# Side-chain swaps in a nanobody against a Paenibacillaceae methyltransferase-domain protein

The target is a methyltransferase domain-containing protein from Paenibacillaceae. The site consists mostly of helices and loops, with charged side chains lying beside hydrophobic ones.

Target sequence: MKSNDSLLFLKSFVKSPKKVGSIIPSSRFLANAMVKQASWQENMTVAELGAGTGAITRYIQKNAHKSTIVLLFEMDQTMRTILQNEYPNFTSYPNAASLMNTMRNEGIDELDYIFSGLPFFNFERTLRTTLIEQIHQALKPGGQFIAFQYSLKMKKQLSEKFIIEKIVFVPLNIPSAYVYVCRKKESNN

The binder is a 122-residue nanobody, followed here through a ranked series of variants.

Starting sequence: EVQLVESGGGLVQAGGSLRLFCAASGFIDSTDPRAWLRQAPGKRREWVAMIFERGTTLYADSVKDRFTISRDNAKNTVSLQMNSLKPEDTAIYFCAAFDPTFGLSQEAIYHWGQGTQVTVSS

A model of the two together, with the target as the first chain:
């Protein structure tokens, strides 16, 4: 059955394609760079915000221990159906802005890692601030928020809530991207 | 160097069938999603079918139940079985690889083949 009503290239004409025979790096460089920032152990709980159709999700599945609980967040219903079919061991939910409510409903107190492909700088400032606050609240002390953006414009706002441990440049992604590795401050006690 | 190569096009009478093949090599990851698109004379290119790593498929309404996309990840190949062909299916058919990081937007397609002609006579 027709599954999608929001995606530009599924419902309409595709613009002229890139030149035949060009070699174009895929998102695997970006997804691998993000997922490699985590130290994968048993009994972890992680979330992915803006999972799309699973480019980063694939690498989470490859690297995560089988005991890992993975929550996927994707607003588009068609993409969520693809994710559920492609990754039946993971659970998908629609609204990243309801991260804490979703965790509560699943009996999950805190996350070890949050991976994000969300375009935070493009969001209205109130929504962006709310999402960052929920991400910070959801993480364990010392847990990490690992996010890609196409610029350094989010550095200031992320540094207000997190310790930015590094920003990894991924030049082979098209467009080139930055991976922010942000840590929630450890508990002082 | 060409990374996606289509084959199997040709001339067929309405109601007939064809099977298209797409071989990928080089920088095209065998697990990346694949699509078939088509461009009729004087028309913009449109998507036809899409297949994901583990076999999830999507189809344009105009071809649903007539066309079947499939993949062989070990051989890095994708095929399109086209049944009950109509004159309006006449087009150049292109194989594409796409990067799902951005979802299903037009920016997701990172490589196209040269295309193969399908002509359906009435």
């Amino acid at each position: 059955m027709k599954s999608n009503d929001s995606l530009l290239f599924l419902k309409s004409f595709v613009k002229s394609p890139k030149k035949v025979g060009s070699i174009i790096p895929s998102s695997r460089f970006l997804a691998n760079a993000m997922v490699k920032q985590a130290s994968w152990q048993e009994n972890m709980t992680v979330a992915e915000l803006g999972a799309g159709t699973g480019a980063i999700t694939r690498y989470i599945q490859k690297n995560a221990h089988k005991s890992t609980i993975v929550l996927l967040f994707e607003m588009d219903q068609t993409m969520r159906t693809i994710l559920q079919n492609e990754y039946p061991n993971f659970t998908s939910y629609p609204n990243a802005a309801s991260l804490m409510n979703t965790m509560r409903n699943e009996g999950i107190d805190e996350l070890d890692y949050i991976f994000s492909g969300l375009p935070f700088f493009n969001f209205e400032r109130t929504l962006r601030t709310t999402l960052i606050e929920q991400i910070h609240q959801a993480l364990k002390p010392g847990g990490q928020f690992i996010a890609f953006q196409y610029s350094l414009k989010m550095k200031k706002q992320l540094s207000e809530k997190f310790i930015i441990e590094k920003i990894v440049f991924v030049p082979l992604n098209i467009p080139s991207a930055y991976v922010y590795v942000c840590r929630k401050k450890e508990s002082n006690n | 160097e060409v990374q996606l190569v289509e084959s199997g096009g040709g001339l067929v009478q309405a109601g007939g069938s064809l099977r298209l093949f797409c071989a990928a090599s080089g920088f095209i990851d065998s697990t990346d999603p694949r699509a078939w698109l088509r461009q009729a004379p004087g028309k913009r290119r449109e998507w036809v079918a899409m297949i994901f790593e583990r076999g999830t498929t999507l189809y344009a309404d105009s071809v649903k139940d007539r066309f079947t996309i499939s993949r062989d990840n070990a051989k890095n190949t994708v095929s399109l079985q086209m049944n009950s062909l109509k004159p309006e299916d006449t087009a150049i058919y292109f194989c594409a690889a796409f990067d799902p990081t951005f979802g299903l937007s037009q920016e997701a397609i990172y490589h196209w083949g040269q295309g193969t002609q399908v002509t359906v006579s009435s």

All structures and binding effects here come from computation, and none has been measured. Numbering runs sequentially along each chain, without an antibody scheme. Each candidate is built on and compared with the incumbent, the best design so far, and every swap is in the binder.

## CDR3 and CDR1 at the target's loops

Swapping phenylalanine 102 to leucine and tyrosine 110 to isoleucine presumably makes the nanobody a far inferior binder to the starting design. Beforehand, Phe102 only grazes target Ile174 and Tyr110 has no stable partner; afterwards, the binder cannot be placed reliably. Such sparse contacts do not explain so large a loss.

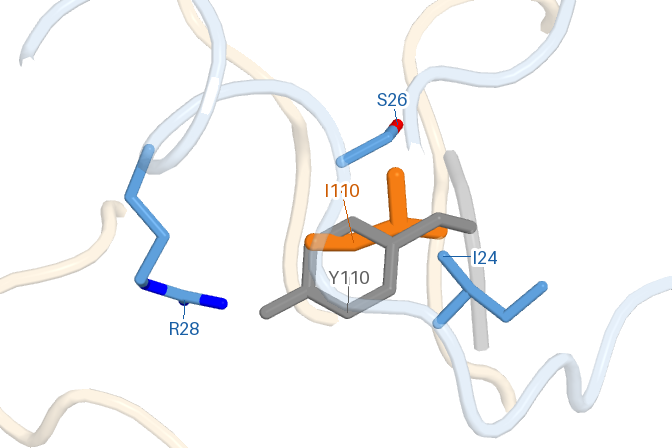
Tyrosine 110 to isoleucine, with the old side chain gray, the new one orange, and target Ile24, Ser26 and Arg28 blue. In every panel, a dashed line is a polar contact in that particular model; only those that persist from model to model count as bonds in the text.

With phenylalanine 27 to tryptophan, predicted binding holds. The CDR1 phenylalanine rests on target Ile23, while the larger indole lies against neighboring Ile24. One hydrophobic contact seems to replace another, and the incumbent stays.

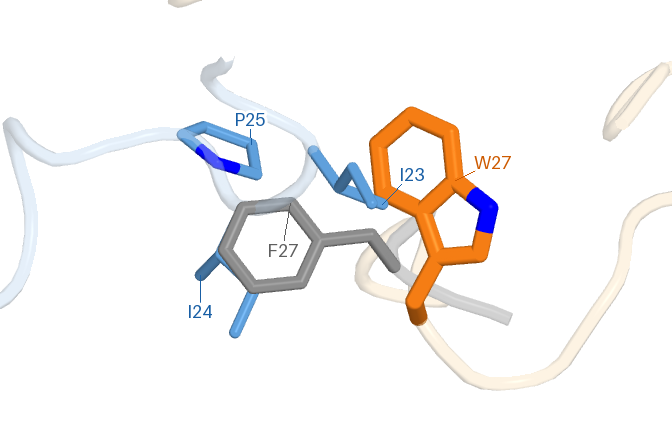
Phenylalanine 27 to tryptophan by target Ile23, Ile24 and Pro25, with the old binder overlaid on the new pose.

Glutamate 107 to aspartate is likely neutral for binding. This CDR3 glutamate has no persistent contact, whereas the shorter aspartate meets target Val14 in a shifted pose. A carboxylate probably gains little from a nonpolar neighbor, and the swap is not kept.

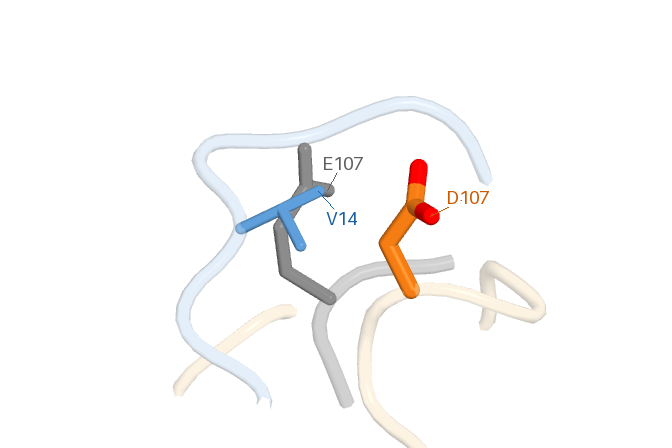
Glutamate 107 to aspartate by target Val14, with the old binder overlaid on the new pose.

## The surface around target Glu86 and Arg58

If threonine 56 goes to methionine and histidine 111 to serine, binding is expected to be much poorer. In CDR2, Thr56 sits against target Ile82, Asn85 and Glu86, hydrogen-bonding to Glu86 through backbone and side chain, while binder His111 merely brushes target Gly21. The candidate has no dependable pose. Losing the threonine hydroxyl is a plausible cause, though the swaps cannot be separated.

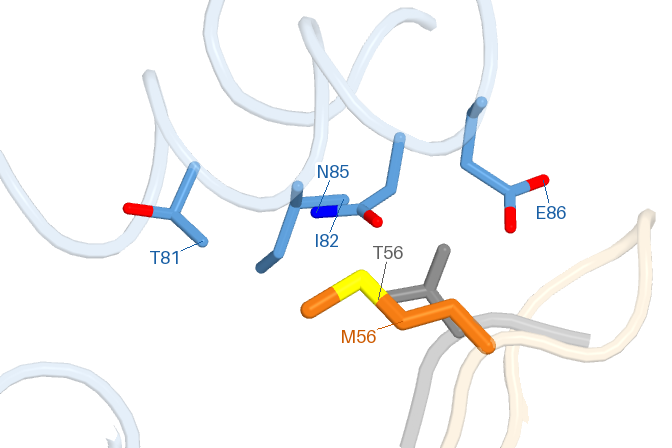
Threonine 56 to methionine near target Ile82, Asn85 and Glu86.

Introducing phenylalanine 52 to tyrosine with arginine 54 to threonine sharply lowers predicted affinity. Binder Phe52 lies against target Thr53, Ile82 and Glu86. Binder Arg54 hydrogen-bonds to target Gln61 and holds Glu86 through packing and a backbone hydrogen bond. No convincing pose survives, perhaps because the new ring hydroxyl fits badly or the short threonine covers less of Glu86.

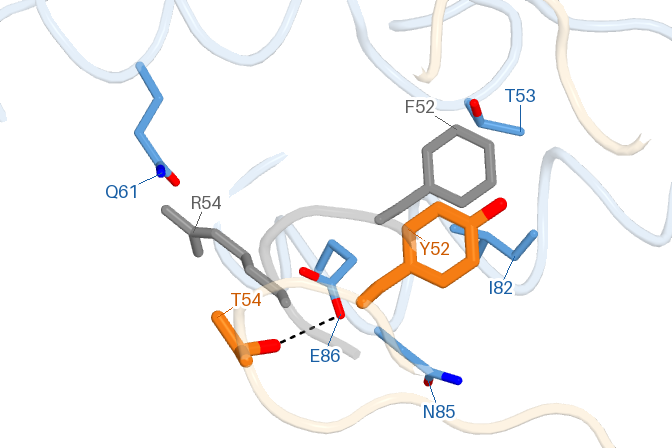
Phenylalanine 52 to tyrosine and arginine 54 to threonine among target Thr53, Gln61, Ile82 and Glu86.

In modelled binding, aspartate 29 to phenylalanine with glutamine 106 to glutamate leaves the candidate on par with the incumbent. Binder Asp29 forms salt bridges with target Arg28 and Arg58; the phenylalanine instead leans on target Pro25 and Arg28. Binder residue 106 loses its faint touch on target Phe9 and Lys15, the pose shifts, and framework Trp47 leaves target Leu10. New packing may offset these losses, and the incumbent stands.

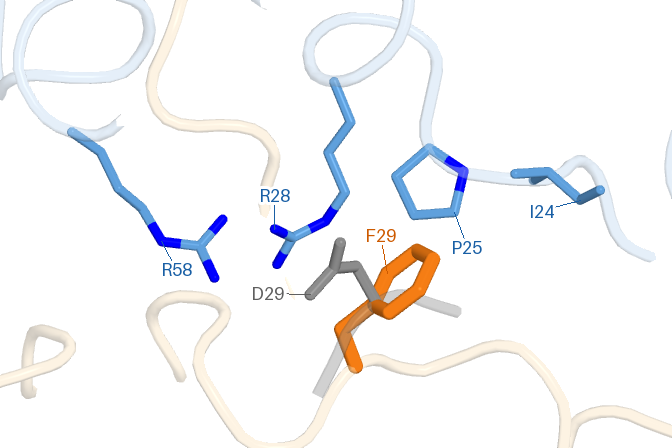
Aspartate 29 to phenylalanine near target Pro25, Arg28 and Arg58.

With glutamate 53 to leucine, predicted binding worsens. This CDR2 glutamate forms a salt bridge with target Arg58 and a backbone hydrogen bond to target Glu86. Leucine cannot pair with a charge, and the pose becomes uncertain, suggesting that the acid helps seat the loop.

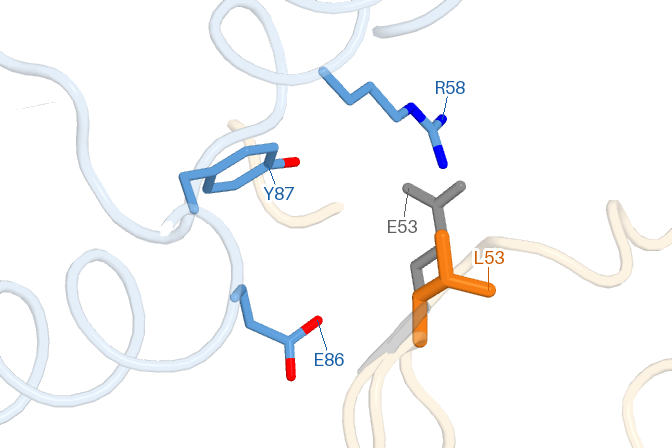
Glutamate 53 to leucine near target Arg58, Glu86 and Tyr87.

## CDR3 at target Ser27, CDR2 at target Gln61

Aspartate 99 to asparagine with tyrosine 110 to phenylalanine is likely detrimental to binding. Binder Asp99 nestles against target Ser27, hydrogen-bonding to its backbone and side chain, while Tyr110 has no lasting contact. The candidate finds no trustworthy placement. A neutral amide may accept those bonds less well than a carboxylate, although the missing tyrosine hydroxyl could also matter.

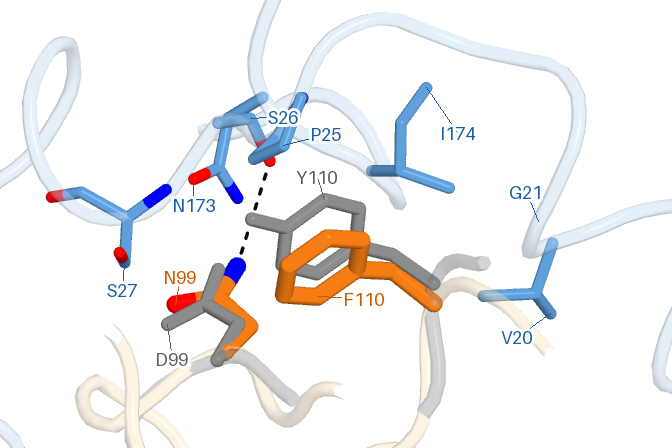
Aspartate 99 to asparagine and tyrosine 110 to phenylalanine, with target Pro25, Ser26 and Ser27.

If arginine 54 goes to phenylalanine and glutamine 106 to glutamate, binding is expected to be better. In a shifted pose, binder Phe54 gives up the bond to target Gln61 but keeps the packing and backbone bond with Glu86. Binder Glu106 again makes no lasting contact. No new interaction explains the gain, and both swaps enter the new incumbent.

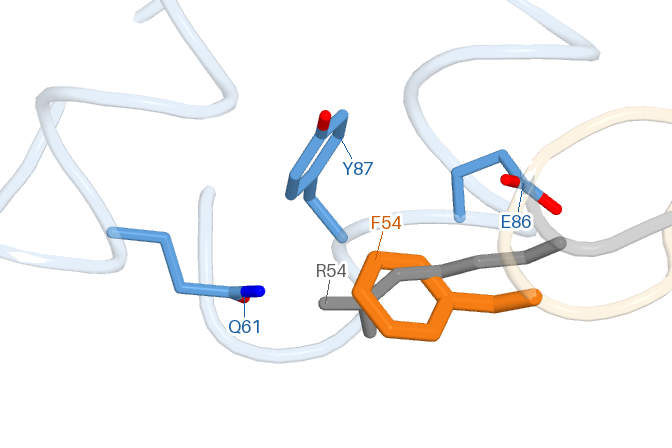
Arginine 54 to phenylalanine near target Gln61, Glu86 and Tyr87.

Introducing phenylalanine 54 to lysine with threonine 101 to phenylalanine raises predicted affinity. Binder Lys54 keeps the hold on target Glu86, adds a hydrogen bond to its backbone and restores the bond to Gln61. Where binder Thr101 touches only target Ser27, the ring also reaches Val14, Ala55 and Phe148.

As the pose moves, binder Phe102, Leu104 and Glu107 meet target Val14, Leu7 and Lys11 respectively, while binder Asp99 loses its packing on Ser27 and its bond to that residue's backbone. Added hydrogen bonding and hydrophobic burial could each contribute, and both swaps are carried forward.

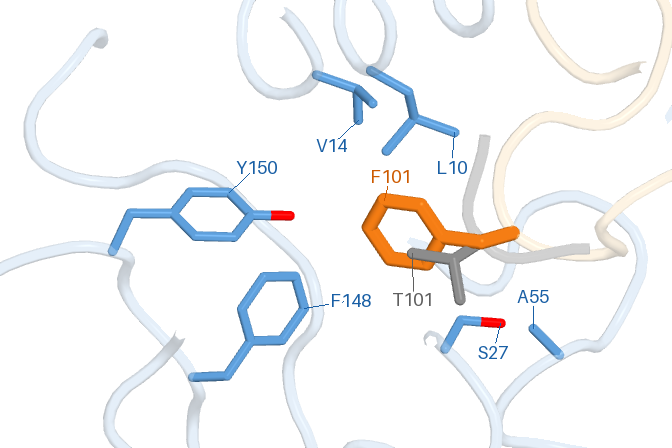
Threonine 101 to phenylalanine among target Val14, Ser27, Ala55 and Phe148.

## The CDR3 flank near target Pro25

Threonine 56 to serine with tyrosine 110 to isoleucine presumably makes the candidate far inferior to the incumbent in binding. Serine keeps the hydrogen bonds to target Glu86 but, lacking the methyl, no longer packs against Asn85. Binder Tyr110 by now rests on target Ile23 and Pro25, whereas isoleucine only skims Ile24. The pose shifts, bringing binder Phe101 onto target Ile56 but costing binder Glu107 its packing and salt bridge with target Lys11. Either swap could be responsible.

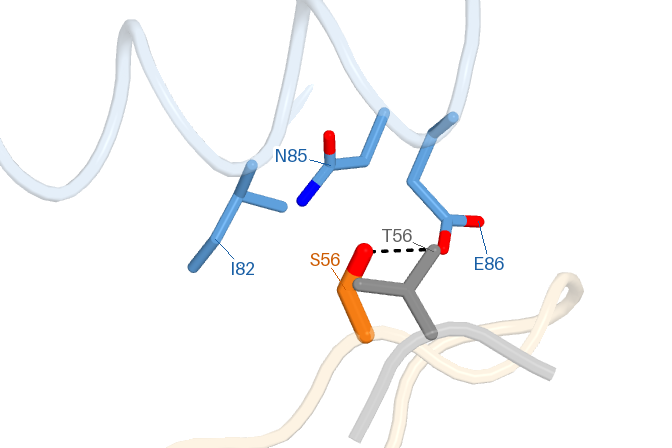
Threonine 56 to serine near target Ile82, Asn85 and Glu86.

With tyrosine 110 to tryptophan alone, computed binding worsens. The indole covers the same target Ile23 and Pro25, but the pose moves and binder Phe102 leaves target Val14. The bulkier ring may nudge the loop without gaining a partner.

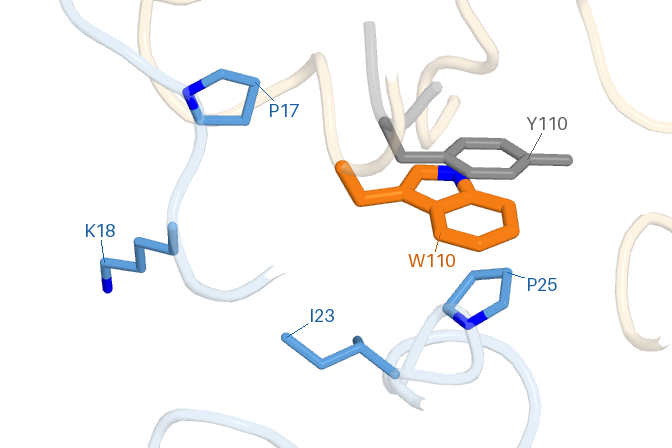
Tyrosine 110 to tryptophan near target Pro17, Ile23 and Pro25.

Glutamate 107 to arginine with tyrosine 110 to threonine is likely neutral for binding. Neither new side chain engages steadily, so the salt bridge to target Lys11 and the packing on Ile23 and Pro25 disappear, as does binder Phe102's contact with target Val14. In the shifted pose, framework Leu37, Arg44 and Trp47 meet target Val14, Phe13 and Phe9 respectively, which may compensate. The incumbent remains.

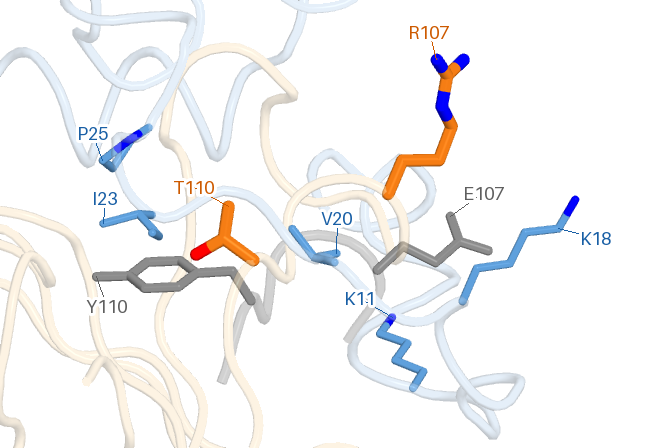
Glutamate 107 to arginine and tyrosine 110 to threonine, with target Lys11, Ile23 and Pro25.

## CDR3 between target Ser27 and Phe148

If phenylalanine 101 goes to leucine, binding is predicted to be better. Leucine retains target Ser27, Ala55 and Phe148 while releasing Val14. Binder Asp99 regains its bond to the Ser27 backbone, and binder Leu104 exchanges target Leu7 for Met79. The smaller side chain may let CDR3 settle more comfortably, even though binder Phe102 leaves Val14 and Glu107 loses its salt bridge to target Lys11. This candidate becomes the incumbent.

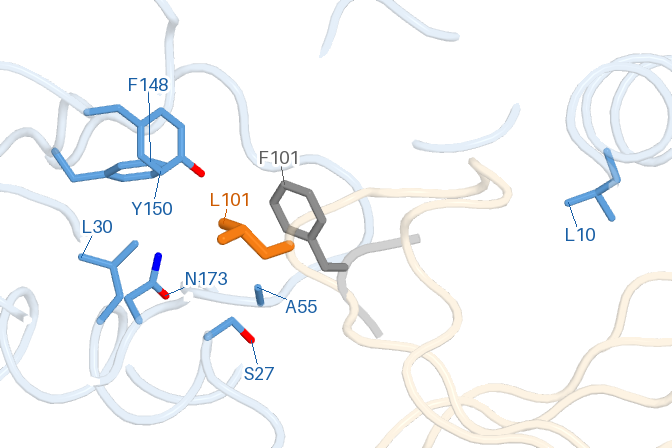
Phenylalanine 101 to leucine among target Ser27, Leu30, Ala55 and Phe148.

Introducing threonine 56 to arginine with aspartate 99 to glutamate greatly lowers expected affinity. The original short side chains hydrogen-bond to target Glu86 and Ser27 respectively, and with the longer ones no reliable pose emerges. Either may overshoot its partner, even though arginine complements Glu86 in charge.

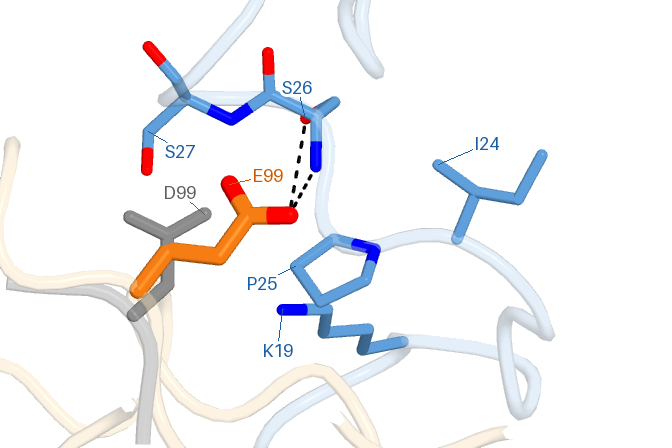
Aspartate 99 to glutamate near target Pro25, Ser26 and Ser27.

## The interface as a whole

The best design carries arginine 54 to lysine, threonine 101 to leucine and glutamine 106 to glutamate. It is predicted to bind far better than the start, with a confidently modelled interface.

Final sequence: EVQLVESGGGLVQAGGSLRLFCAASGFIDSTDPRAWLRQAPGKRREWVAMIFEKGTTLYADSVKDRFTISRDNAKNTVSLQMNSLKPEDTAIYFCAAFDPLFGLSEEAIYHWGQGTQVTVSS

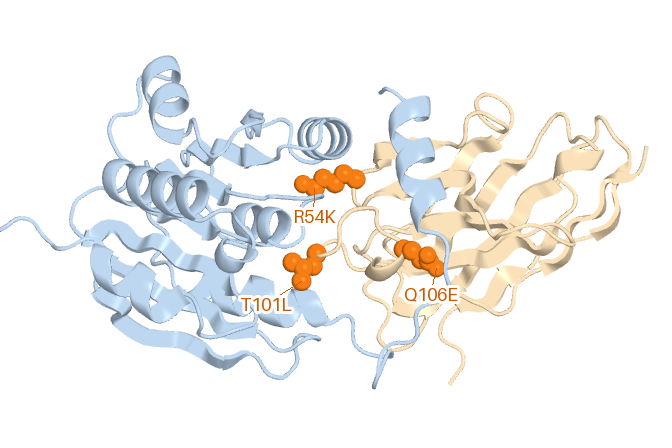
The final complex, with the target pale blue, the binder pale orange and side chains that differ from the start as orange spheres.

The predictions favor an interface carried mainly by CDR2 and CDR3. In CDR2, that means aromatic Phe52 against target Ile82, an acid at 53, and small, hydroxyl-bearing Thr56 at target Glu86. Binder position 54 accommodates different side chains that cover Glu86, with lysine also reaching target Gln61. CDR1 assists, with Thr31 and Asp32 engaging target Arg58.

In CDR3, they favor a short acid at 99 for target Ser27, leucine over phenylalanine at 101 against target Ala55 and Phe148, and hydrophobic Leu104 against target Leu10, Met79 and Ile82. Binder position 110 is less clear: tyrosine outranks tryptophan, yet threonine is tolerated alongside Arg107.

Among binder swaps, the predictions argue directly against leucine at 53 and tryptophan at 110. On the weaker evidence of paired swaps, they also discourage isoleucine at 110 and disturbing Phe52, Thr56 or Asp99.